Client: My target is a peptidylprolyl isomerase from an amniote, possibly a single domain of it: LEEFRLPKKLEGPPKYTKSVLKKGDKTNFPKKGDVVHCWYTGTLQDGTVFDTNIQTSAKKKKNAKPLSFKVGVGKVIRGWDEALLTMSKGEKARLEIEPEWAYGKKGQPDAKIPPNAKLTFEVELVDID

My starting binder is this nanobody: QVQLVESGGGLVQAGGSLRLSCAASGFDFSDSIMAWYRQAPGKQRELVAAITAGGRANYADFVKGRFTISRGNAKNTVYLQMNSLSVEDTAVYYCATSHPLSRGPADKYWGQGTQVTVSS

Predicted starting complex, target first:
């Protein structure tokens, strides 16, 4: 008797949306494993900022640096990994990420993100190494 | 290798204070979220306090203003100042770190823990 193997399952529809706020150069896109450098602000649906590396005072701006990480390899929530691979250098975008591609049922207590939270980010990709 | 080494635990009378320290190495401390968790015997590990790379602090409700988390990025060290301690604060306290936007237990690293014992 034949053993049936299912093909590699197609993933469902993307669990995020992206809206471009500022166009990038449209030529330099990160590849899996590249190190990307980003400014961001993350908010809950009620508008509460749960995390940001944007500094508003002149003193703090002097010491601010972009967040750096390897993209596309699971170092960050899936919505970020997927979205940043579509962004070119200099692009700023708003991301709306469903809980499944964010922190899911567990949430993230360290940042006071509750279970099943949809997250909004404004992300600027400033450099790719 | 990520290493987190807690210190400052010990025996203290109720109403007293302790300052815990966690020395970190093997990762970019300035980009990391740092946290203190605790675990009493027979209980699940629970968040006490966390501090983002930018310095925003979050506390569990039971802290009630008694504890303060802070970080010294130049020293790669996170602190927990614990005031007005009570017997219910007796636990092993663990330092933890994760990258911003990271997810799940596999993305969090833990120290060995330091015992805090509060006597009446």
């Amino acid at each position: 008797l034949e053993e049936f193997r299912l093909p590699k399952k197609l993933e469902g529809p993307p669990k995020y949306t992206k809206s471009v706020l500022k166009k990038g150069d449209k030529t330099n896109f990160p590849k899996k494993g590249d190190v990307v450098h980003c400014w961001y602000t993350g908010t809950l649906q009620d508008g509460t900022v749960f995390d940001t590396n944007i500094q508003t005072s002149a003193k703090k701006k002097k010491n601010a640096k972009p967040l750096s990480f390897k993209v596309g390899v699971g170092k960050v929530i899936r919505g970020w990994d997927e979205a940043l691979l579509t962004m070119s250098k200099g692009e700023k975008a708003r991301l709306e990420i469903e809980p499944e591609w964010a922190y899911g049922k567990k949430g993230q207590p360290d940042a006071k993100i509750p279970p099943n939270a949809k997250l909004t980010f404004e992300v600027e990709l400033v450099d790719i190494d | 290798q990520v290493q987190l080494v807690e210190s400052g635990g010990g025996l203290v009378q109720a109403g007293g204070s302790l300052r815990l320290s966690c020395a970190a190495s093997g990762f970019d401390f300035s980009d990391s979220i740092m946290a203190w968790y605790r675990q009493a015997p027979g209980k699940q590990r629970e968040l006490v306090a966390a501090i983002t790379a930018g310095g925003r602090a979050n506390y569990a409700d039971f802290v009630k203003g008694r504890f303060t988390i802070s970080r010294g990025n130049a020293k790669n060290t996170v602190y927990l100042q614990m005031n007005s301690l009570s017997v219910e604060d007796t636990a092993v306290y663990y330092c933890a770190t994760s990258h911003p936007l990271s997810r799940g237990p596999a993305d969090k690293y833990w120290g060995q823990g330091t015992q805090v014992t509060v006597s009446s």

How does it sit on the target?

Consultant: All the structures and binding effects here come from computation, not measurement. Numbering runs sequentially along each chain, with no antibody scheme.

In CDR3, Leu101 nestles against the target's Val76, Trp80 and Phe121, while His99 and Pro100 rest on target Leu67. The binder's Tyr37, Ala50, Asn58 and Lys108 gather around target Asp110. In CDR1, Asp28 and Ser30 reach target Lys65.

Client: What does Ala50Val do in CDR2?

Consultant: It is predicted to be strongly deleterious. Ala50 lies against target Asp110, and with valine the complex cannot be modelled reliably, so there are no new contacts to compare. A branched side chain probably needs more room than this spot offers.

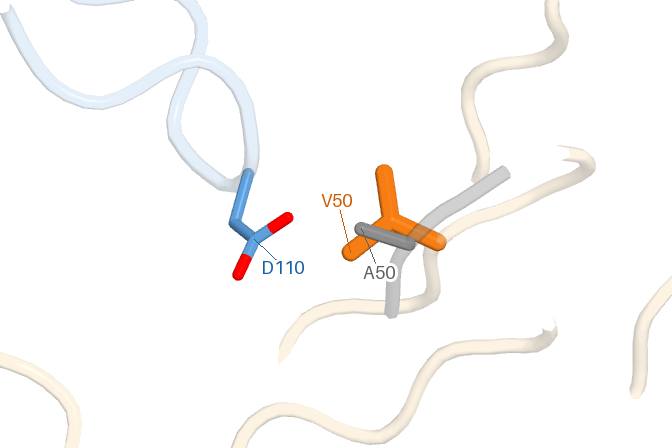
Ala50Val beside target Asp110, with the old side chain in gray, the new in orange and the target in blue. In every panel, a dashed line is a polar contact in that particular model; some don't hold up in repeat predictions, and the text doesn't count them.

Client: And Ala106Asp, in CDR3?

Consultant: This mutation is predicted to be beneficial, and the variant becomes the baseline. Neither side chain makes a lasting contact with the target. Elsewhere, binder Arg103 gains contacts with target Arg78 and the Val76 backbone, and the backbone of binder Tyr59 hydrogen-bonds to target Lys112. The effect may be indirect, through the loop's shape.

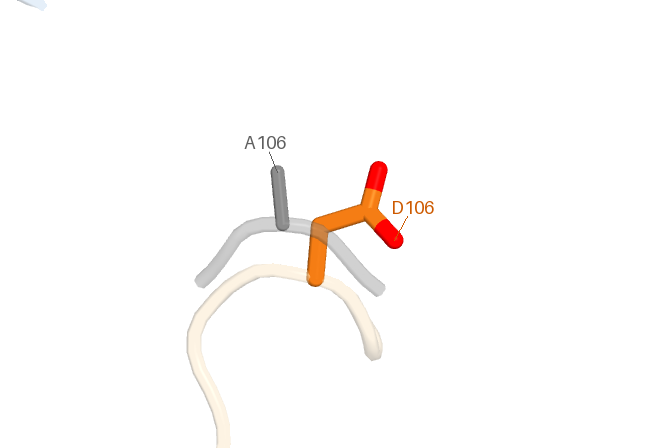
Ala106Asp, with no target residue near enough to be drawn.

Client: What about adding Asp31Asn in CDR1?

Consultant: That is predicted to be strongly beneficial, so it joins the baseline. Aspartate forms a salt bridge with target Lys65. Asparagine instead hydrogen-bonds to the target's Asn53 and the backbone of Lys65 and Pro66, and touches Leu67. An amide can donate hydrogen bonds to backbone carbonyls, which a carboxylate cannot, and that likely suits this site. Binder Ile33 and Thr52 also gain contacts, with target Asp110 and Asp51 respectively.

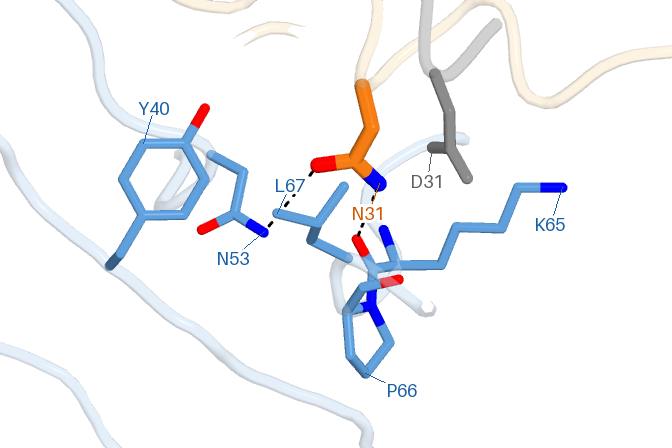
Asp31Asn with target Tyr40, Asn53, Lys65, Pro66 and Leu67.

Client: How does Asp28Trp fare in the same loop?

Consultant: The variant is predicted to be strongly deleterious. Tryptophan still touches target Lys65 but forms no salt bridge. Binder Asn31 also loses its bonds to target Asn53 and Pro66, which suggests that the bulky ring disturbs the seating of CDR1.

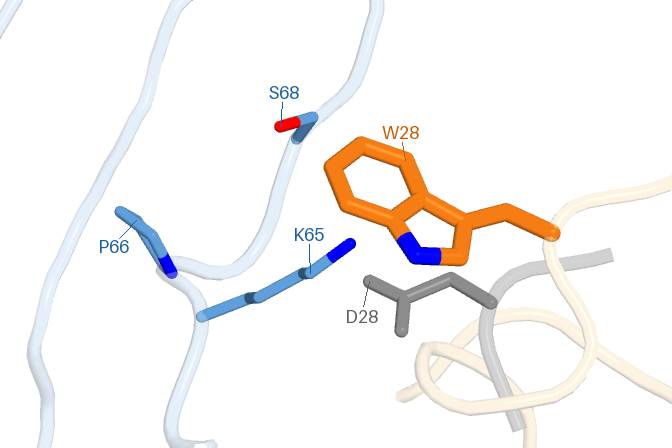
Asp28Trp with target Lys65, Pro66 and Ser68.

Client: And Thr52Tyr, in CDR2?

Consultant: It too is predicted to be strongly deleterious. Tyrosine gains hydrogen bonds to the backbone of target Asp110 and Ala111 but gives up threonine's bond to target Asp51. Binder Ile33 and Ala50 both lose contact with Asp110, so the ring may be wedging a snug patch apart.

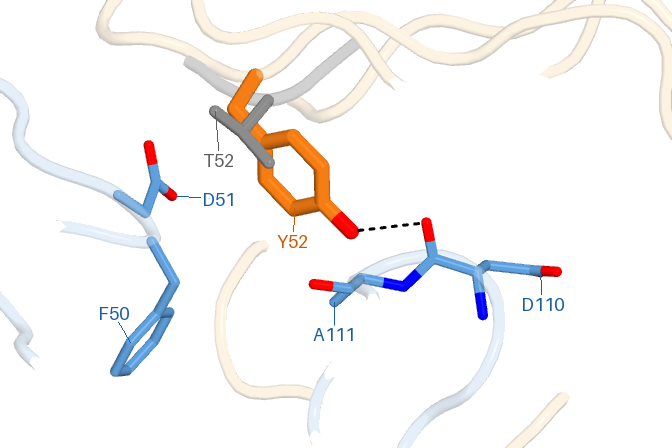
Thr52Tyr with target Phe50, Asp51, Asp110 and Ala111.

Client: What happens with Arg56His, also in CDR2?

Consultant: Histidine is predicted to be deleterious. Arginine lies along target Phe50 and Lys112, despite the lysine's like charge, and hydrogen-bonds to the backbone of target Ala111. Histidine touches only target Val49, probably covering too little of this surface.

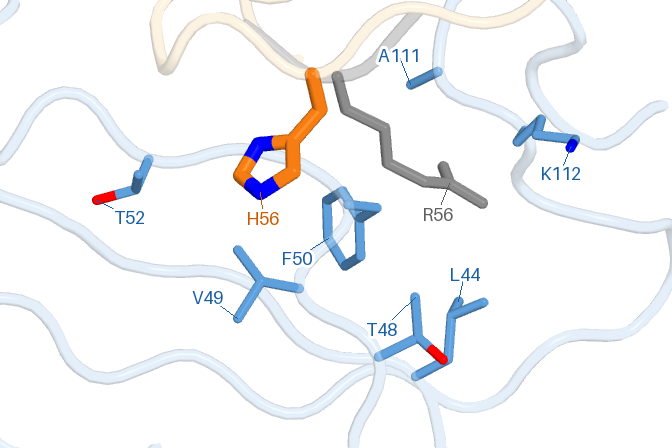
Arg56His with target residues including Val49, Phe50, Ala111 and Lys112.

Client: How about Asp28Glu?

Consultant: It is predicted to be neutral, so Asp28 stays. Glutamate keeps both the packing and the salt bridge with target Lys65, and its extra methylene seems easily accommodated.

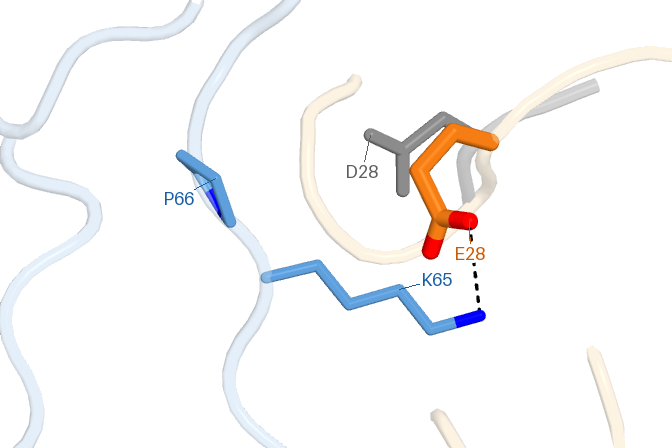
Asp28Glu with target Lys65 and Pro66.

Client: And Ser30Asn, nearby in CDR1?

Consultant: Again the effect is predicted to be neutral, and the baseline stands. Serine only grazes target Asn63 and Lys65. Asparagine hydrogen-bonds to the Asn63 backbone, while binder Asp28 loses its salt bridge to Lys65. Either the changes offset each other or neither matters much.

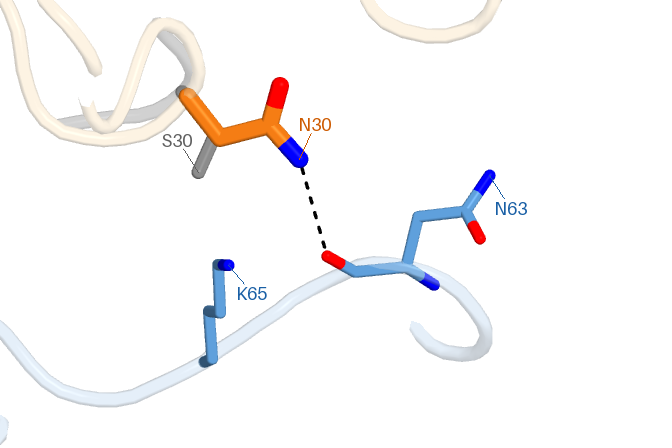
Ser30Asn with target Asn63 and Lys65.

Client: What does Asp28Gln do?

Consultant: Glutamine is predicted to be neutral and is not kept. It leaves target Lys65 to rest against target Ser68 and hydrogen-bond to its backbone. The salt bridge thus looks replaceable, which points to bulk as tryptophan's problem.

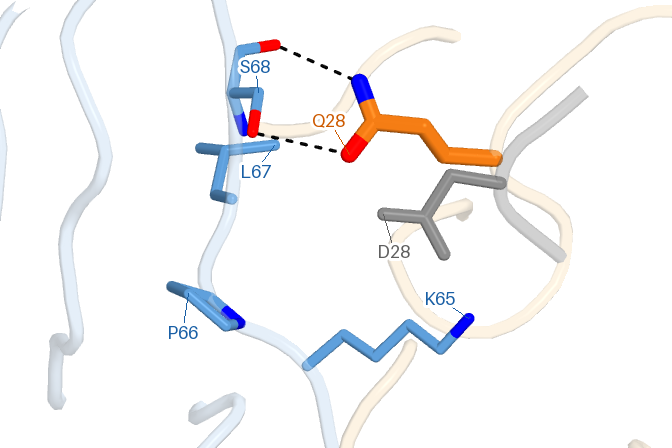
Asp28Gln with target Lys65, Pro66, Leu67 and Ser68.

Client: And Gly104Asp, in CDR3?

Consultant: This one is predicted to be beneficial and enters the baseline. Glycine has no stable contact, whereas aspartate forms a salt bridge with target Lys106. Binder Arg103 also gains hydrogen bonds to the backbone of target Lys75 and Val76, and contact with Arg78. The gain could come from the charge or from replacing a flexible glycine and so settling the loop.

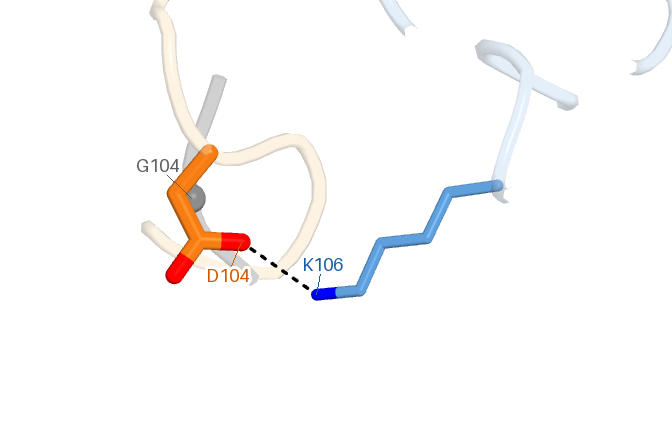
Gly104Asp with target Lys106.

Client: What if that residue is lengthened, with Asp104Glu?

Consultant: The change is predicted to be neutral, so Asp104 remains. Glutamate loses the salt bridge to target Lys106 and finds no other steady partner, suggesting that this bridge contributes little.

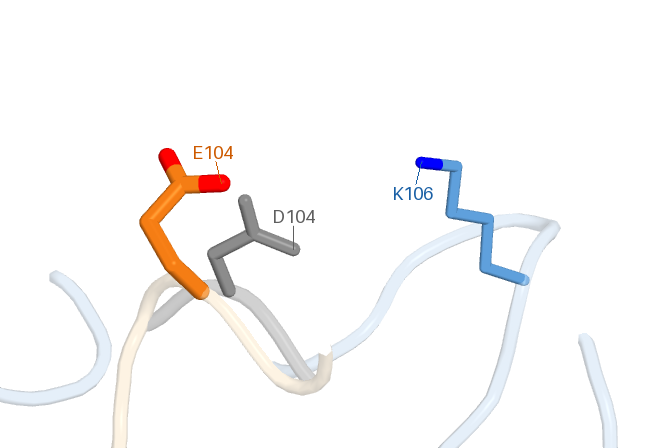
Asp104Glu with target Lys106.

Client: How does Gly54Pro fare in CDR2?

Consultant: Proline is predicted to be deleterious. The glycine backbone hydrogen-bonds to the target's Asp51 and Thr52. Proline trades those bonds for packing against that threonine and a backbone bond to target Lys60, and the binder's own Thr52 loses its bond to Asp51. Proline lacks a backbone NH and restricts the turn, either of which could upset this network.

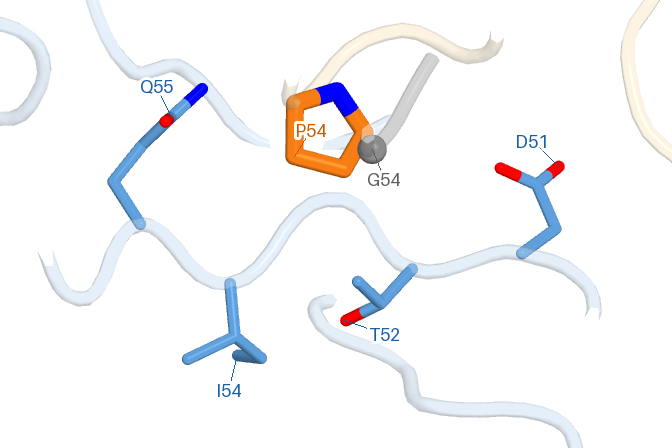
Gly54Pro with target Asp51, Thr52, Ile54 and Gln55.

Client: And Arg56Tyr?

Consultant: That variant is predicted to be neutral, and arginine stays. Tyrosine gives up the contacts with target Ala111 and Lys112 but spreads over target Val49, Phe50 and Asp51. Broader packing than histidine manages, with the like charges no longer side by side, may make up the difference.

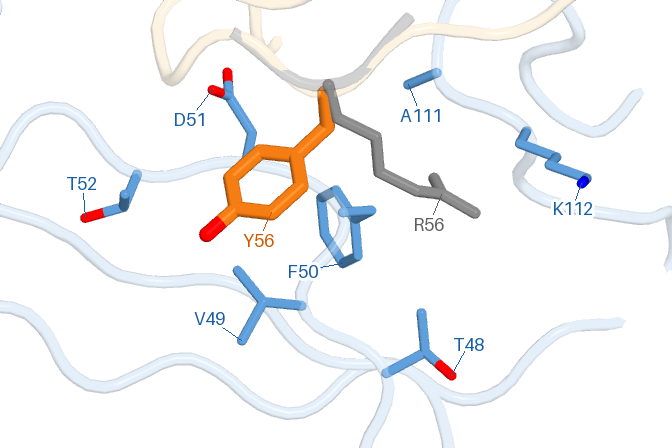
Arg56Tyr with target residues including Val49, Phe50, Asp51 and Lys112.

Client: What about Asp104Ile?

Consultant: It is predicted to be neutral, leaving the baseline unchanged. Isoleucine makes no lasting contact, and target Lys106 loses its salt bridges to both binder Asp104 and Asp106. Since three different side chains do about equally well at 104, the earlier gain plausibly comes from replacing glycine.

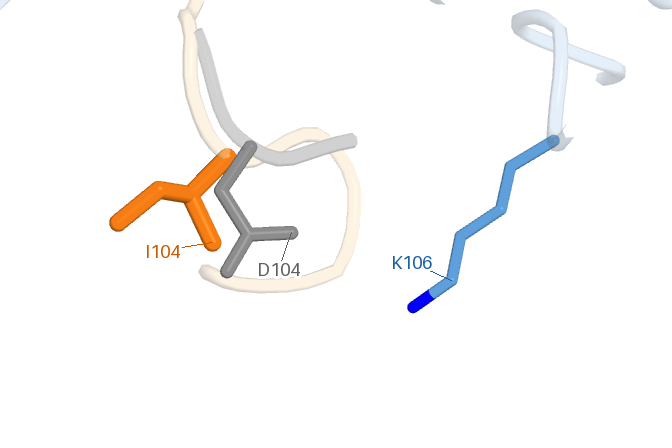
Asp104Ile with target Lys106.

Client: And Asn31Tyr, in CDR1?

Consultant: Tyrosine here is predicted to be strongly deleterious. It lies against target Lys65, Leu67 and Ser68 and hydrogen-bonds to Ser68, but asparagine's bonds to target Asn53, Lys65 and Pro66 disappear. Binder Ala53 and Gly54 also lose their backbone bonds to target Asp51, so the large ring appears to disturb CDR2 as well.

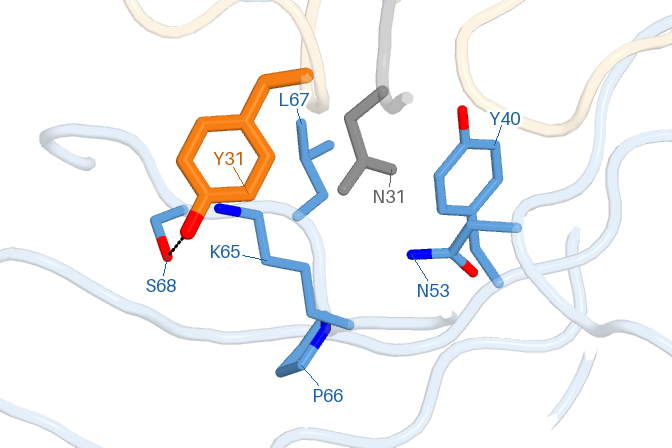
Asn31Tyr with target Tyr40, Asn53, Lys65, Pro66, Leu67 and Ser68.

Client: Which design comes out best overall?

Consultant: Asp31Asn+Gly104Asp+Ala106Asp, which is predicted to be far better than the start and has a confidently modelled interface. Its sequence is: QVQLVESGGGLVQAGGSLRLSCAASGFDFSNSIMAWYRQAPGKQRELVAAITAGGRANYADFVKGRFTISRGNAKNTVYLQMNSLSVEDTAVYYCATSHPLSRDPDDKYWGQGTQVTVSS

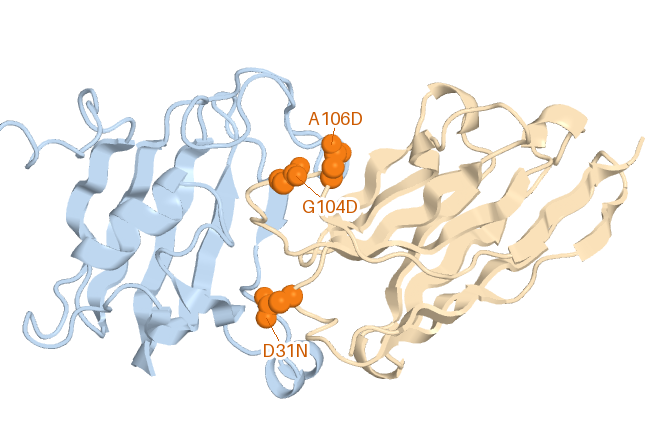
The final complex, with the target in pale blue, the binder in pale orange and the side chains of Asp31Asn+Gly104Asp+Ala106Asp as orange spheres.

Client: So what does this target want from a binder?

Consultant: The models place CDR3 at the heart of the interface, with Leu101 in the target's hydrophobic pocket and Arg103 along target Gly74 to Arg78, paired with Asp81. Binder Tyr37 and Lys108 hold target Asp110. No variant changes these residues, so their importance is inferred from contacts alone.

In CDR1, the predictions favor a small amide at 31 that can bond to the target backbone. In CDR2, they favor alanine at 50 beside target Asp110, threonine at 52 and glycine at 54 for hydrogen bonds to target Asp51, and arginine or tyrosine at 56 to cover target Phe50. In CDR3, they prefer aspartate to alanine at 106 and to glycine at 104, where glutamate and isoleucine serve about as well. Binder position 28 accepts aspartate, glutamate or glutamine, and 30 accepts serine or asparagine.

The predictions argue against large aromatic rings at 28, 31 and 52, valine at 50, proline at 54 and histidine at 56. In these variants, new contacts from a bulky side chain do not make up for disrupting the hydrogen bonds of CDR1 and CDR2.